The target was L-malyl-CoA/beta-methylmalyl-CoA lyase from unclassified Alphaproteobacteria, possibly just one domain of it: MSFFNVKQTKTRLNRSELAVPGSSPDFFEKAAKSNTDVIFLDLEDSVAPDDKEKARTNIIKALNEINFGNKVISVRINGLDTHYMYRDVVDILEQGGERLDLIMIPKVGTDKDVYAVDMLVTQIEDKIKKKKK

The starting binder was a nanobody of 120 residues: QVQLQESGGGLVQAGGSLRLSCAASGSTEIPNFMDWDRQAPGKQRELVATINKDGEGIYADSVKGRFTISRDNAKNTVYLQMNSLKPEDTAVYYCNAWIKDSSGRVTDYWGQGTQVTVSS

Modelled complex:
């Protein structure tokens, strides 16, 4: 059973959220100290293709090293139509999943997109649970 | 001592545009970030946009695509171009500067605010 929420994003809520490009790590500490409730670390639309792998590394480092306090930390992964998606999920959960609250799937084309990500998350969480024991 | 002075606020019709300016004085340091925040009556202050030293900006979802933050580091001035204004953009807009010293200590400086009113 997944301890992360995997949700389809249909409508943006008008709430105190701050979206930060994963390729711009100087904003991570700024966001952590800000008066926002939710920090949204982005690997997708705000990150150029050539920067997507570095952005993943930046986010993993931030999840382990920056004190985000009680804020909700979400990561938006790349879409299922890209070769980045599986590494986004695997690396972020295995290396930074302890702090992470949510994974966001970009503009979902079908309900099977959510199922595919949820299946992968579940398997990673099962592996982590066995290792912790 | 760093002082921030906002200008450019006023009354505008819905769909209109305004450009806010904020000049920082009293510091030789270029701020790590310069922000625009806003506070509507009865609501909490919220971040509208922030810009780093390199001119890269990030925005609240409610203004993305309509507002553009920019800065002139030589003048220690930050700007907010506000297009397609809506009545819900009505608020006092505050300029903020974040200076992080070599020890990692962050000091915030705030302006007095400028009123923006968008009439329907």
């Amino acid at each position: 059973m997944s301890f992360f929420n995997v949700k389809q994003t249909k409508t943006r809520l008008n709430r105190s959220e701050l979206a930060v490009p994963g390729s711009s790590p100087d904003f991570f500490e700024k966001a952590a100290k800000s008066n926002t409730d939710v920090i949204f670390l982005d690997l997708e639309d705000s990150v150029a293709p050539d920067d997507k792998e570095k952005a993943r590394t930046n986010i993993i480092k931030a999840l382990n090293e920056i004190n985000f306090g009680n804020k909700v930390i979400s990561v938006r992964i790349n879409g299922l139509d890209t070769h980045y998606m599986y590494r986004d999920v695997v690396d972020i959960l295995e290396q930074g999943g302890e702090r992470l609250d949510l994974i966001m799937i970009p503009k979902v084309g079908t309900d099977k997109d959510v199922y595919a990500v949820d299946m992968l998350v579940t398997q990673i969480e099962d592996k982590i649970k066995k290792k912790k024991k | 001592q760093v002082q921030l002075q906002e200008s450019g606020g006023g009354l505008v019709q819905a769909g209109g545009s305004l450009r806010l300016s904020c000049a920082a004085s009293g510091s030789t340091e270029i701020p790590n970030f310069m922000d625009w925040d806003r506070q509507a009556p009865g609501k909490q202050r919220e971040l509208v946009a922030t810009i780093n030293k390199d001119g890269e900006g990030i925005y609240a979802d409610s203004v993305k695509g309509r507002f553009t933050i920019s800065r002139d580091n030589a003048k220690n001035t930050v700007y907010l171009q506000m297009n397609s204004l809506k009545p819900e953009d009505t608020a006092v807009y505050y300029c903020n500067a974040w200076i992080k010293d070599s020890s990692g200590r962050v000091t915030d400086y705030w302006g007095q605010g400028t009123q923006v009113t968008v009439s329907s």

The site comprised a strand of the target from Glu17 to Pro21, the helical residues Asp26, Phe27, Glu29, Lys30 and Lys33, and nearby loops. At the start, binder Phe33 in CDR1 and Thr50, Asn52, Glu56 and Ile58 in CDR2 gathered around target Phe27, while Trp98 and Lys100 in CDR3 met charged residues on the helix. Numbering runs sequentially along each chain and follows no antibody scheme.

All structures and binding effects were computed rather than measured, and may be mistaken. Each variant was made from, and compared with, the best design so far, called the template.

Once binder Asp35 to Ser and Glu56 to Ile were introduced, the nanobody was predicted to bind more tightly. Ser35 replaced a salt bridge to target Lys30 with a hydrogen bond, and binder Asn96 gained a hydrogen bond to the same lysine. Ile56 gave up the glutamate's hydrogen bond to target Ser24 but still lay against Phe27, a natural partner for a nonpolar side chain. Elsewhere, binder Leu47 reached target Ser34, and binder Ile58 left target Pro21. Neither change could be credited alone, and both entered the template.

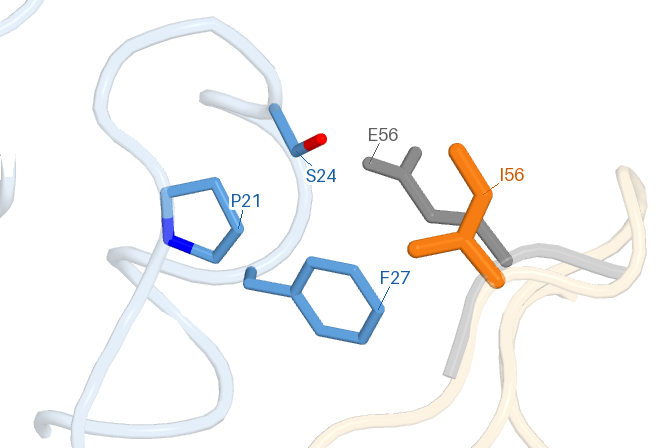
Binder Glu56 to Ile near target Pro21, Ser24 and Phe27, with the old side chain gray, the new one orange and target residues blue. These views use one predicted model apiece and draw its polar contacts as dashes; only those that persist from model to model count as bonds in the text.

The binder with Ile30 to Leu, Ser35 to Asp and Ile56 to Pro was a far weaker predicted hit than the template. It could not be placed reliably on the target, so its contacts were unknown. Binder Ile30 had made no steady contact, and Asp35 had been accommodated in the starting design. That cast suspicion on proline, which restricts the backbone and may have distorted CDR2 beside target Phe27. The template was kept.

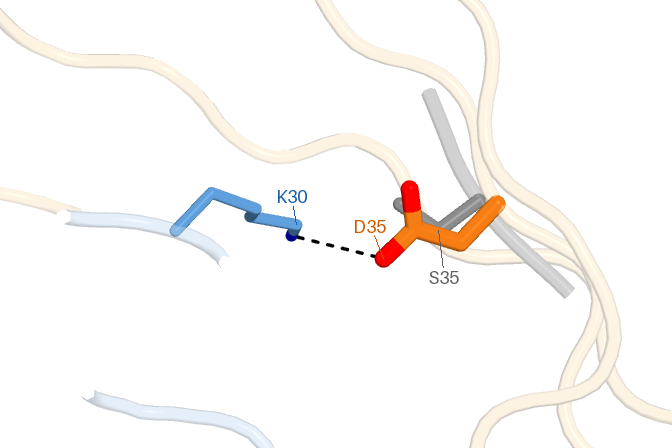
Binder Ser35 to Asp beside target Lys30.

For Thr50 to Gly with Asn52 to Ala, the computed binding verdict was strongly unfavorable. In the template, the threonine had rested against target Phe27 and Lys30, and the asparagine had touched Phe27 while hydrogen bonding to target Asp26. No dependable complex emerged for the variant. Glycine has no side chain and alanine's cannot hydrogen bond, so the pair probably removed both packing and a polar anchor.

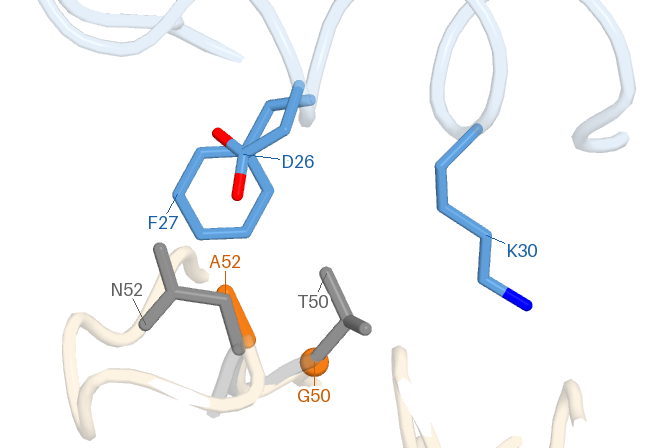
Binder Asn52 to Ala and Thr50 to Gly, laid onto the template's pose near target Asp26, Phe27 and Lys30.

The takeaway for Ile58 to Glu with Trp98 to Tyr was that predicted binding deteriorated sharply. The isoleucine had bridged target Leu18 and Phe27, and the tryptophan had covered target Glu29 and Lys30. The variant's position on the target was uncertain. A carboxylate would be costly to bury between two hydrophobic residues, and tyrosine offers less surface than tryptophan, so either change might have contributed.

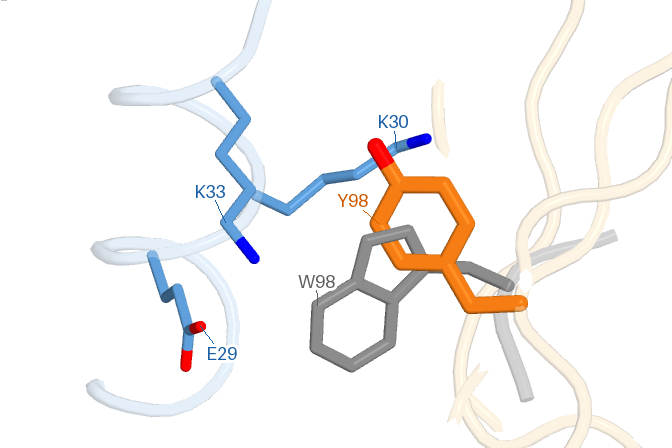
Binder Trp98 to Tyr, overlaid on the template's pose beside target Glu29, Lys30 and Lys33.

With Phe33 to Trp and Asn52 to Met in place, the binder was expected to hold the target far more loosely. Its new contacts could not be established. Binder Phe33 had fitted against target Asp26, Phe27 and Lys30, where a larger ring may have lacked room. Methionine, meanwhile, could not reproduce the asparagine's hydrogen bond to target Asp26. Neither change was retained.

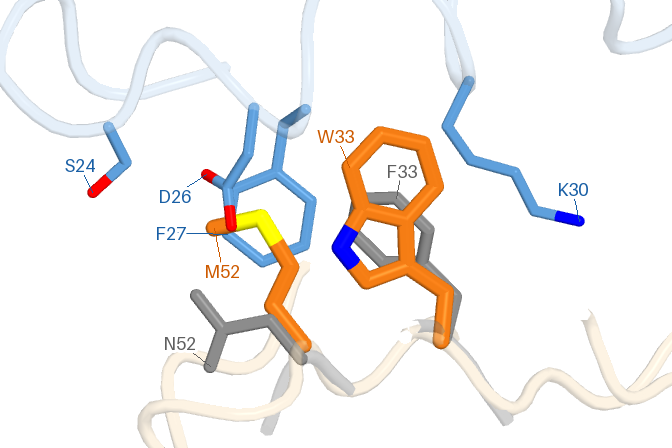
Binder Phe33 to Trp and Asn52 to Met, superimposed on the template's pose with target Ser24, Asp26, Phe27 and Lys30.

The binder carrying Ile56 to Val and Ile58 to Phe was modelled as a much weaker hit than the template. Both isoleucines had touched target Phe27, and Ile58 had also met target Leu18. Although the replacements were nonpolar too, no convincing arrangement of the two proteins was found. Shape therefore seemed to matter: valine shortened one side chain, while phenylalanine put a broad, flat ring in place of the other.

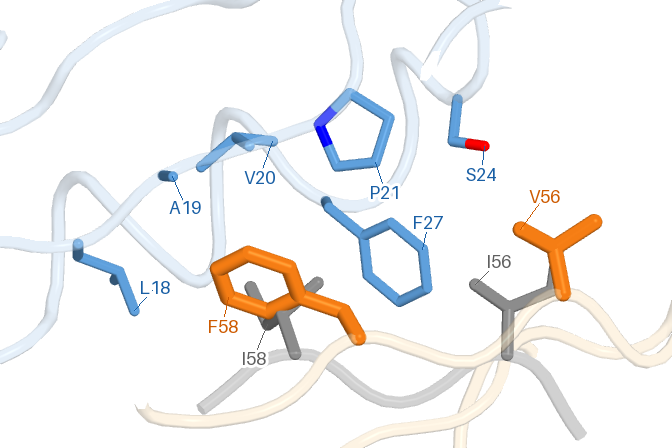
Binder Ile58 to Phe and Ile56 to Val near target Leu18 through Pro21, Ser24 and Phe27.

For Phe33 to Ala with Tyr59 to Arg, the predicted verdict was unfavorable. Alanine kept none of the ring's contacts with target Asp26, Phe27 and Lys30, and binder Thr50 also lost touch with that lysine. Binder Tyr59 had only grazed target Glu17, Leu18 and Ala19, and arginine grazed Leu18 alone. Lost packing at position 33 was thus the likelier cause, although the changes were not tested separately.

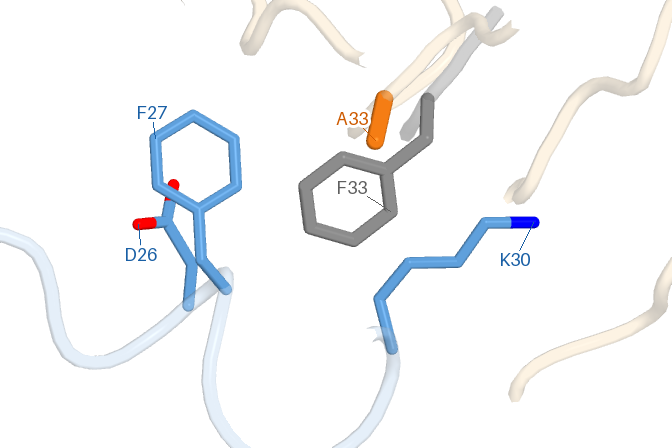
Binder Phe33 to Ala opposite target Asp26, Phe27 and Lys30.

The upshot of Thr50 to Ser, Asn96 to Asp and Val106 to Asp was that computed binding held steady. Asp96 turned a hydrogen bond with target Lys30 into a salt bridge, but Ser50, lacking threonine's methyl group, now only brushed target Phe27 and Lys30. Asp106 lost the valine's faint contact with target Glu29 and Lys33. Gains and losses may have cancelled, or each may have been small. The template stayed as it was.

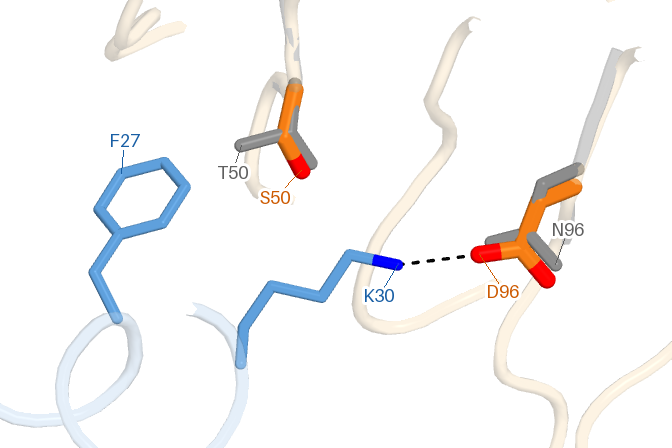
Binder Thr50 to Ser and Asn96 to Asp beside target Phe27 and Lys30.

Once Asn52 to Gln and Ile56 to Ala were made, the nanobody was predicted to bind far more loosely. There was no trustworthy complex to inspect. Glutamine retained the amide that had bonded to target Asp26, but its extra methylene may have pushed that group out of position. Alanine also offered target Phe27 less surface than isoleucine had. Both changes were discarded.

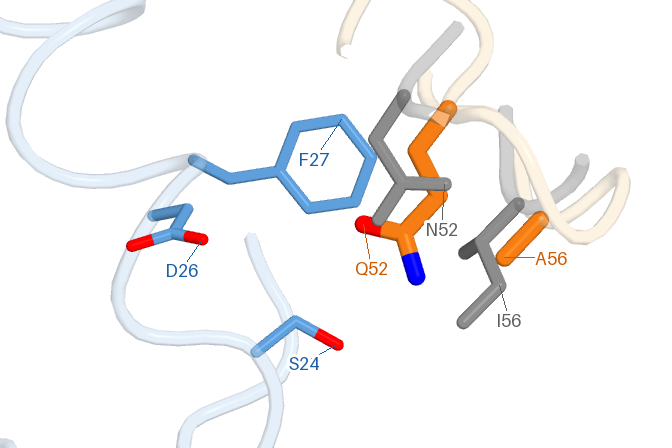
Binder Asn52 to Gln and Ile56 to Ala near target Ser24, Asp26 and Phe27.

The binder with its own Glu29 changed to Ile, and Ile56 to Asn, was a stronger predicted hit than the template. Position 29 had no steady target contact before or after, and Asn56 lay against target Phe27 as isoleucine had. The contacts did not explain the gain, though they showed that position 56 could accept a neutral polar side chain. This variant became the template.

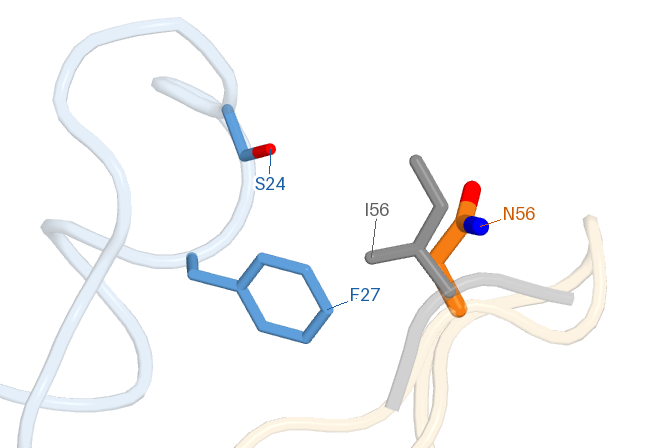
Binder Ile56 to Asn beside target Ser24 and Phe27.

For Phe33 to Arg with Thr50 to Asp, the modelled binding verdict was heavily unfavorable. Both original residues had pressed against target Phe27 and Lys30, and the variant found no well-defined position. Aspartate might in principle have paired with the lysine, but arginine could have repelled it, and both charges would probably have had to shed water beside the aromatic ring. The template was unchanged.

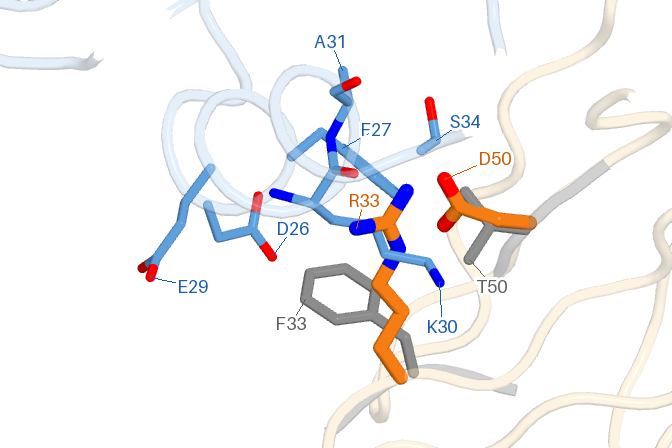
Binder Phe33 to Arg and Thr50 to Asp, laid onto the template's pose near target Asp26, Phe27, Glu29 and Lys30.

The takeaway for Ser35 to Asn with Tyr59 to Phe was that expected binding deteriorated greatly. The new asparagine still touched target Lys30 but lacked the serine's hydrogen bond to it. Phe59 skimmed target Leu18 and Ala19 and lost a marginal contact with Glu17. A poorer fit of the larger amide beside the lysine was plausible, but these modest differences did not fully explain so large a drop.

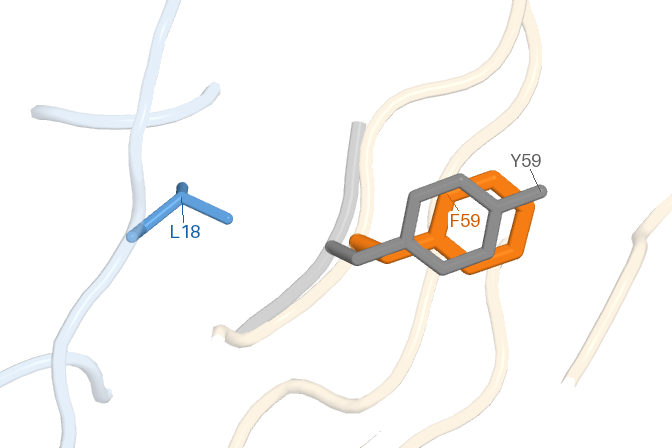
Binder Tyr59 to Phe next to target Leu18.

After Ile58 to Phe, Tyr59 to Arg and Lys100 to Phe, the nanobody was computed to bind much more loosely. Its placement was unresolved. Replacing binder Lys100 removed the charge that had formed a salt bridge with target Glu29, and a ring at position 58 may again have fitted poorly against target Leu18 and Phe27. The loss could not be assigned to any one change, and none was carried forward.

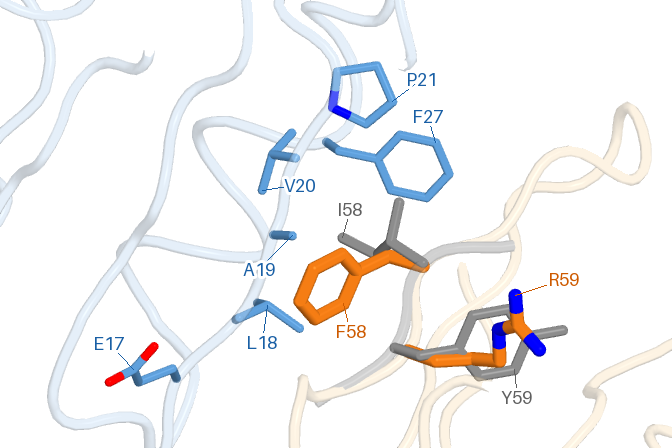
Binder Ile58 to Phe and Tyr59 to Arg, overlaid on the template's pose with target Glu17 through Pro21 and Phe27.

The binder bearing Ile30 to Leu, Phe33 to Leu and Asn56 to Tyr was modelled as a stronger hit than the template. Leu30, like its predecessor, made no steady contact. Leu33 let go of target Asp26 but stayed against Phe27 and Lys30. Tyr56 reached target Pro21 as well as Phe27, which may have helped, since aromatic rings pack well against proline.

The surrounding contacts also shifted. Binder Gln44 gained a hydrogen bond to target Asn35, and binder Trp98 reached target Lys33. In exchange, target Lys30 lost its hydrogen bond with binder Ser35 and its packing with Thr50, and binder Leu47 left target Leu18. All three changes entered the template, their separate effects unknown.

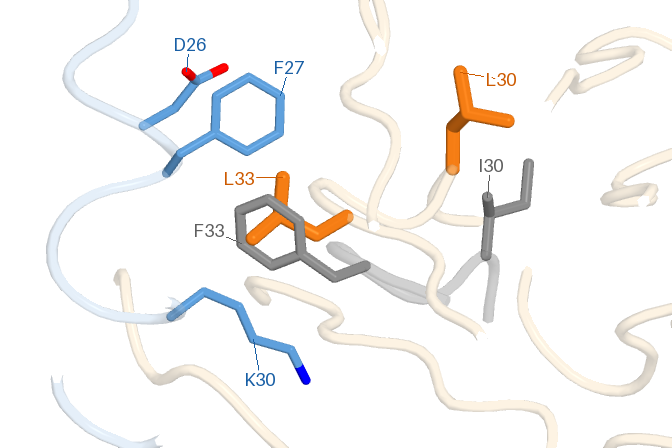
Binder Phe33 to Leu and Ile30 to Leu, shown with target Asp26, Phe27 and Lys30.

For Leu33 to Phe, Gly55 to Leu and Tyr56 to Pro, the predicted verdict was strongly unfavorable. No reliable bound structure was obtained. Phenylalanine had served at position 33 in earlier templates, so the CDR2 changes were the likelier cause. Binder Gly55 had made no steady contact but may have allowed the loop to turn, while proline constrained the backbone and removed the ring that had covered target Pro21 and Phe27.

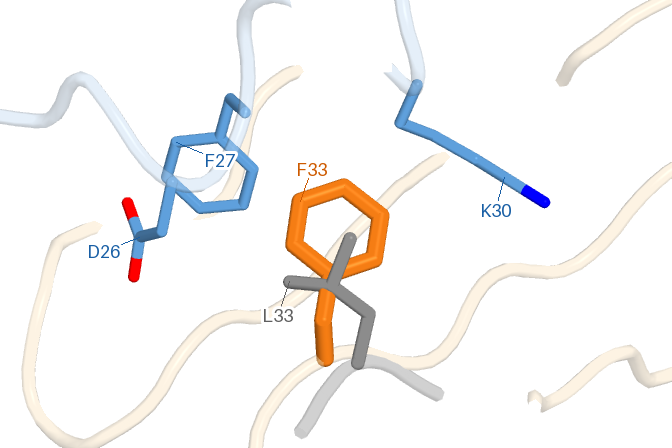
Binder Leu33 to Phe, superimposed on the template's pose beside target Asp26, Phe27 and Lys30.

The best design overall carried Glu29 to Ile, Ile30 to Leu, Phe33 to Leu, Asp35 to Ser and Glu56 to Tyr. Its interface was modelled with confidence, and it was predicted to bind far better than the starting nanobody. Its sequence was: QVQLQESGGGLVQAGGSLRLSCAASGSTILPNLMSWDRQAPGKQRELVATINKDGYGIYADSVKGRFTISRDNAKNTVYLQMNSLKPEDTAVYYCNAWIKDSSGRVTDYWGQGTQVTVSS

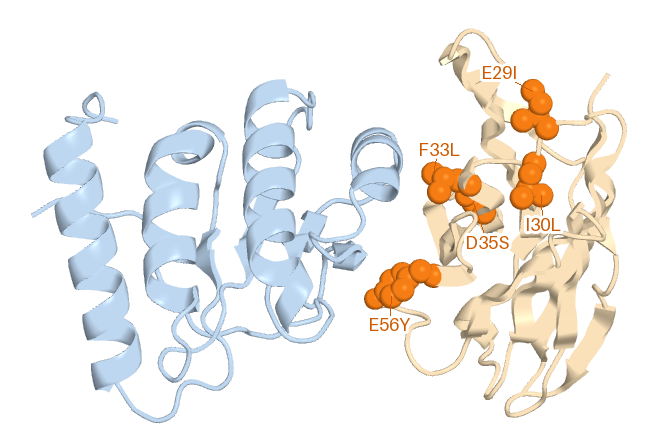
The whole final complex, with the target pale blue, the binder pale orange and side chains that differ from the start as orange spheres.

Overall, the predictions favored a binder that surrounded target Phe27 with uncharged side chains of suitable size: leucine or phenylalanine at 33, threonine at 50, asparagine at 52 to bond with target Asp26, and isoleucine at 58 to reach target Leu18. Position 56 accepted several chemistries, with tyrosine extending to target Pro21 in the best design. Along the target helix, the favored binder had a small serine at 35, a polar partner for target Lys30 at 96, and tryptophan at 98 across target Glu29, Lys30 and Lys33. Framework residues Gln44, Leu47 and Asp61 added contacts with target Asn35, Ser34 and Glu17, respectively.

The predictions disfavored variants with new charges at binder positions 33, 50 or 58, alanine or tryptophan at 33, asparagine at 35, proline at 56, phenylalanine at 58, or any tested replacement of Asn52. Because every variant combined changes, each of these preferences remained an inference.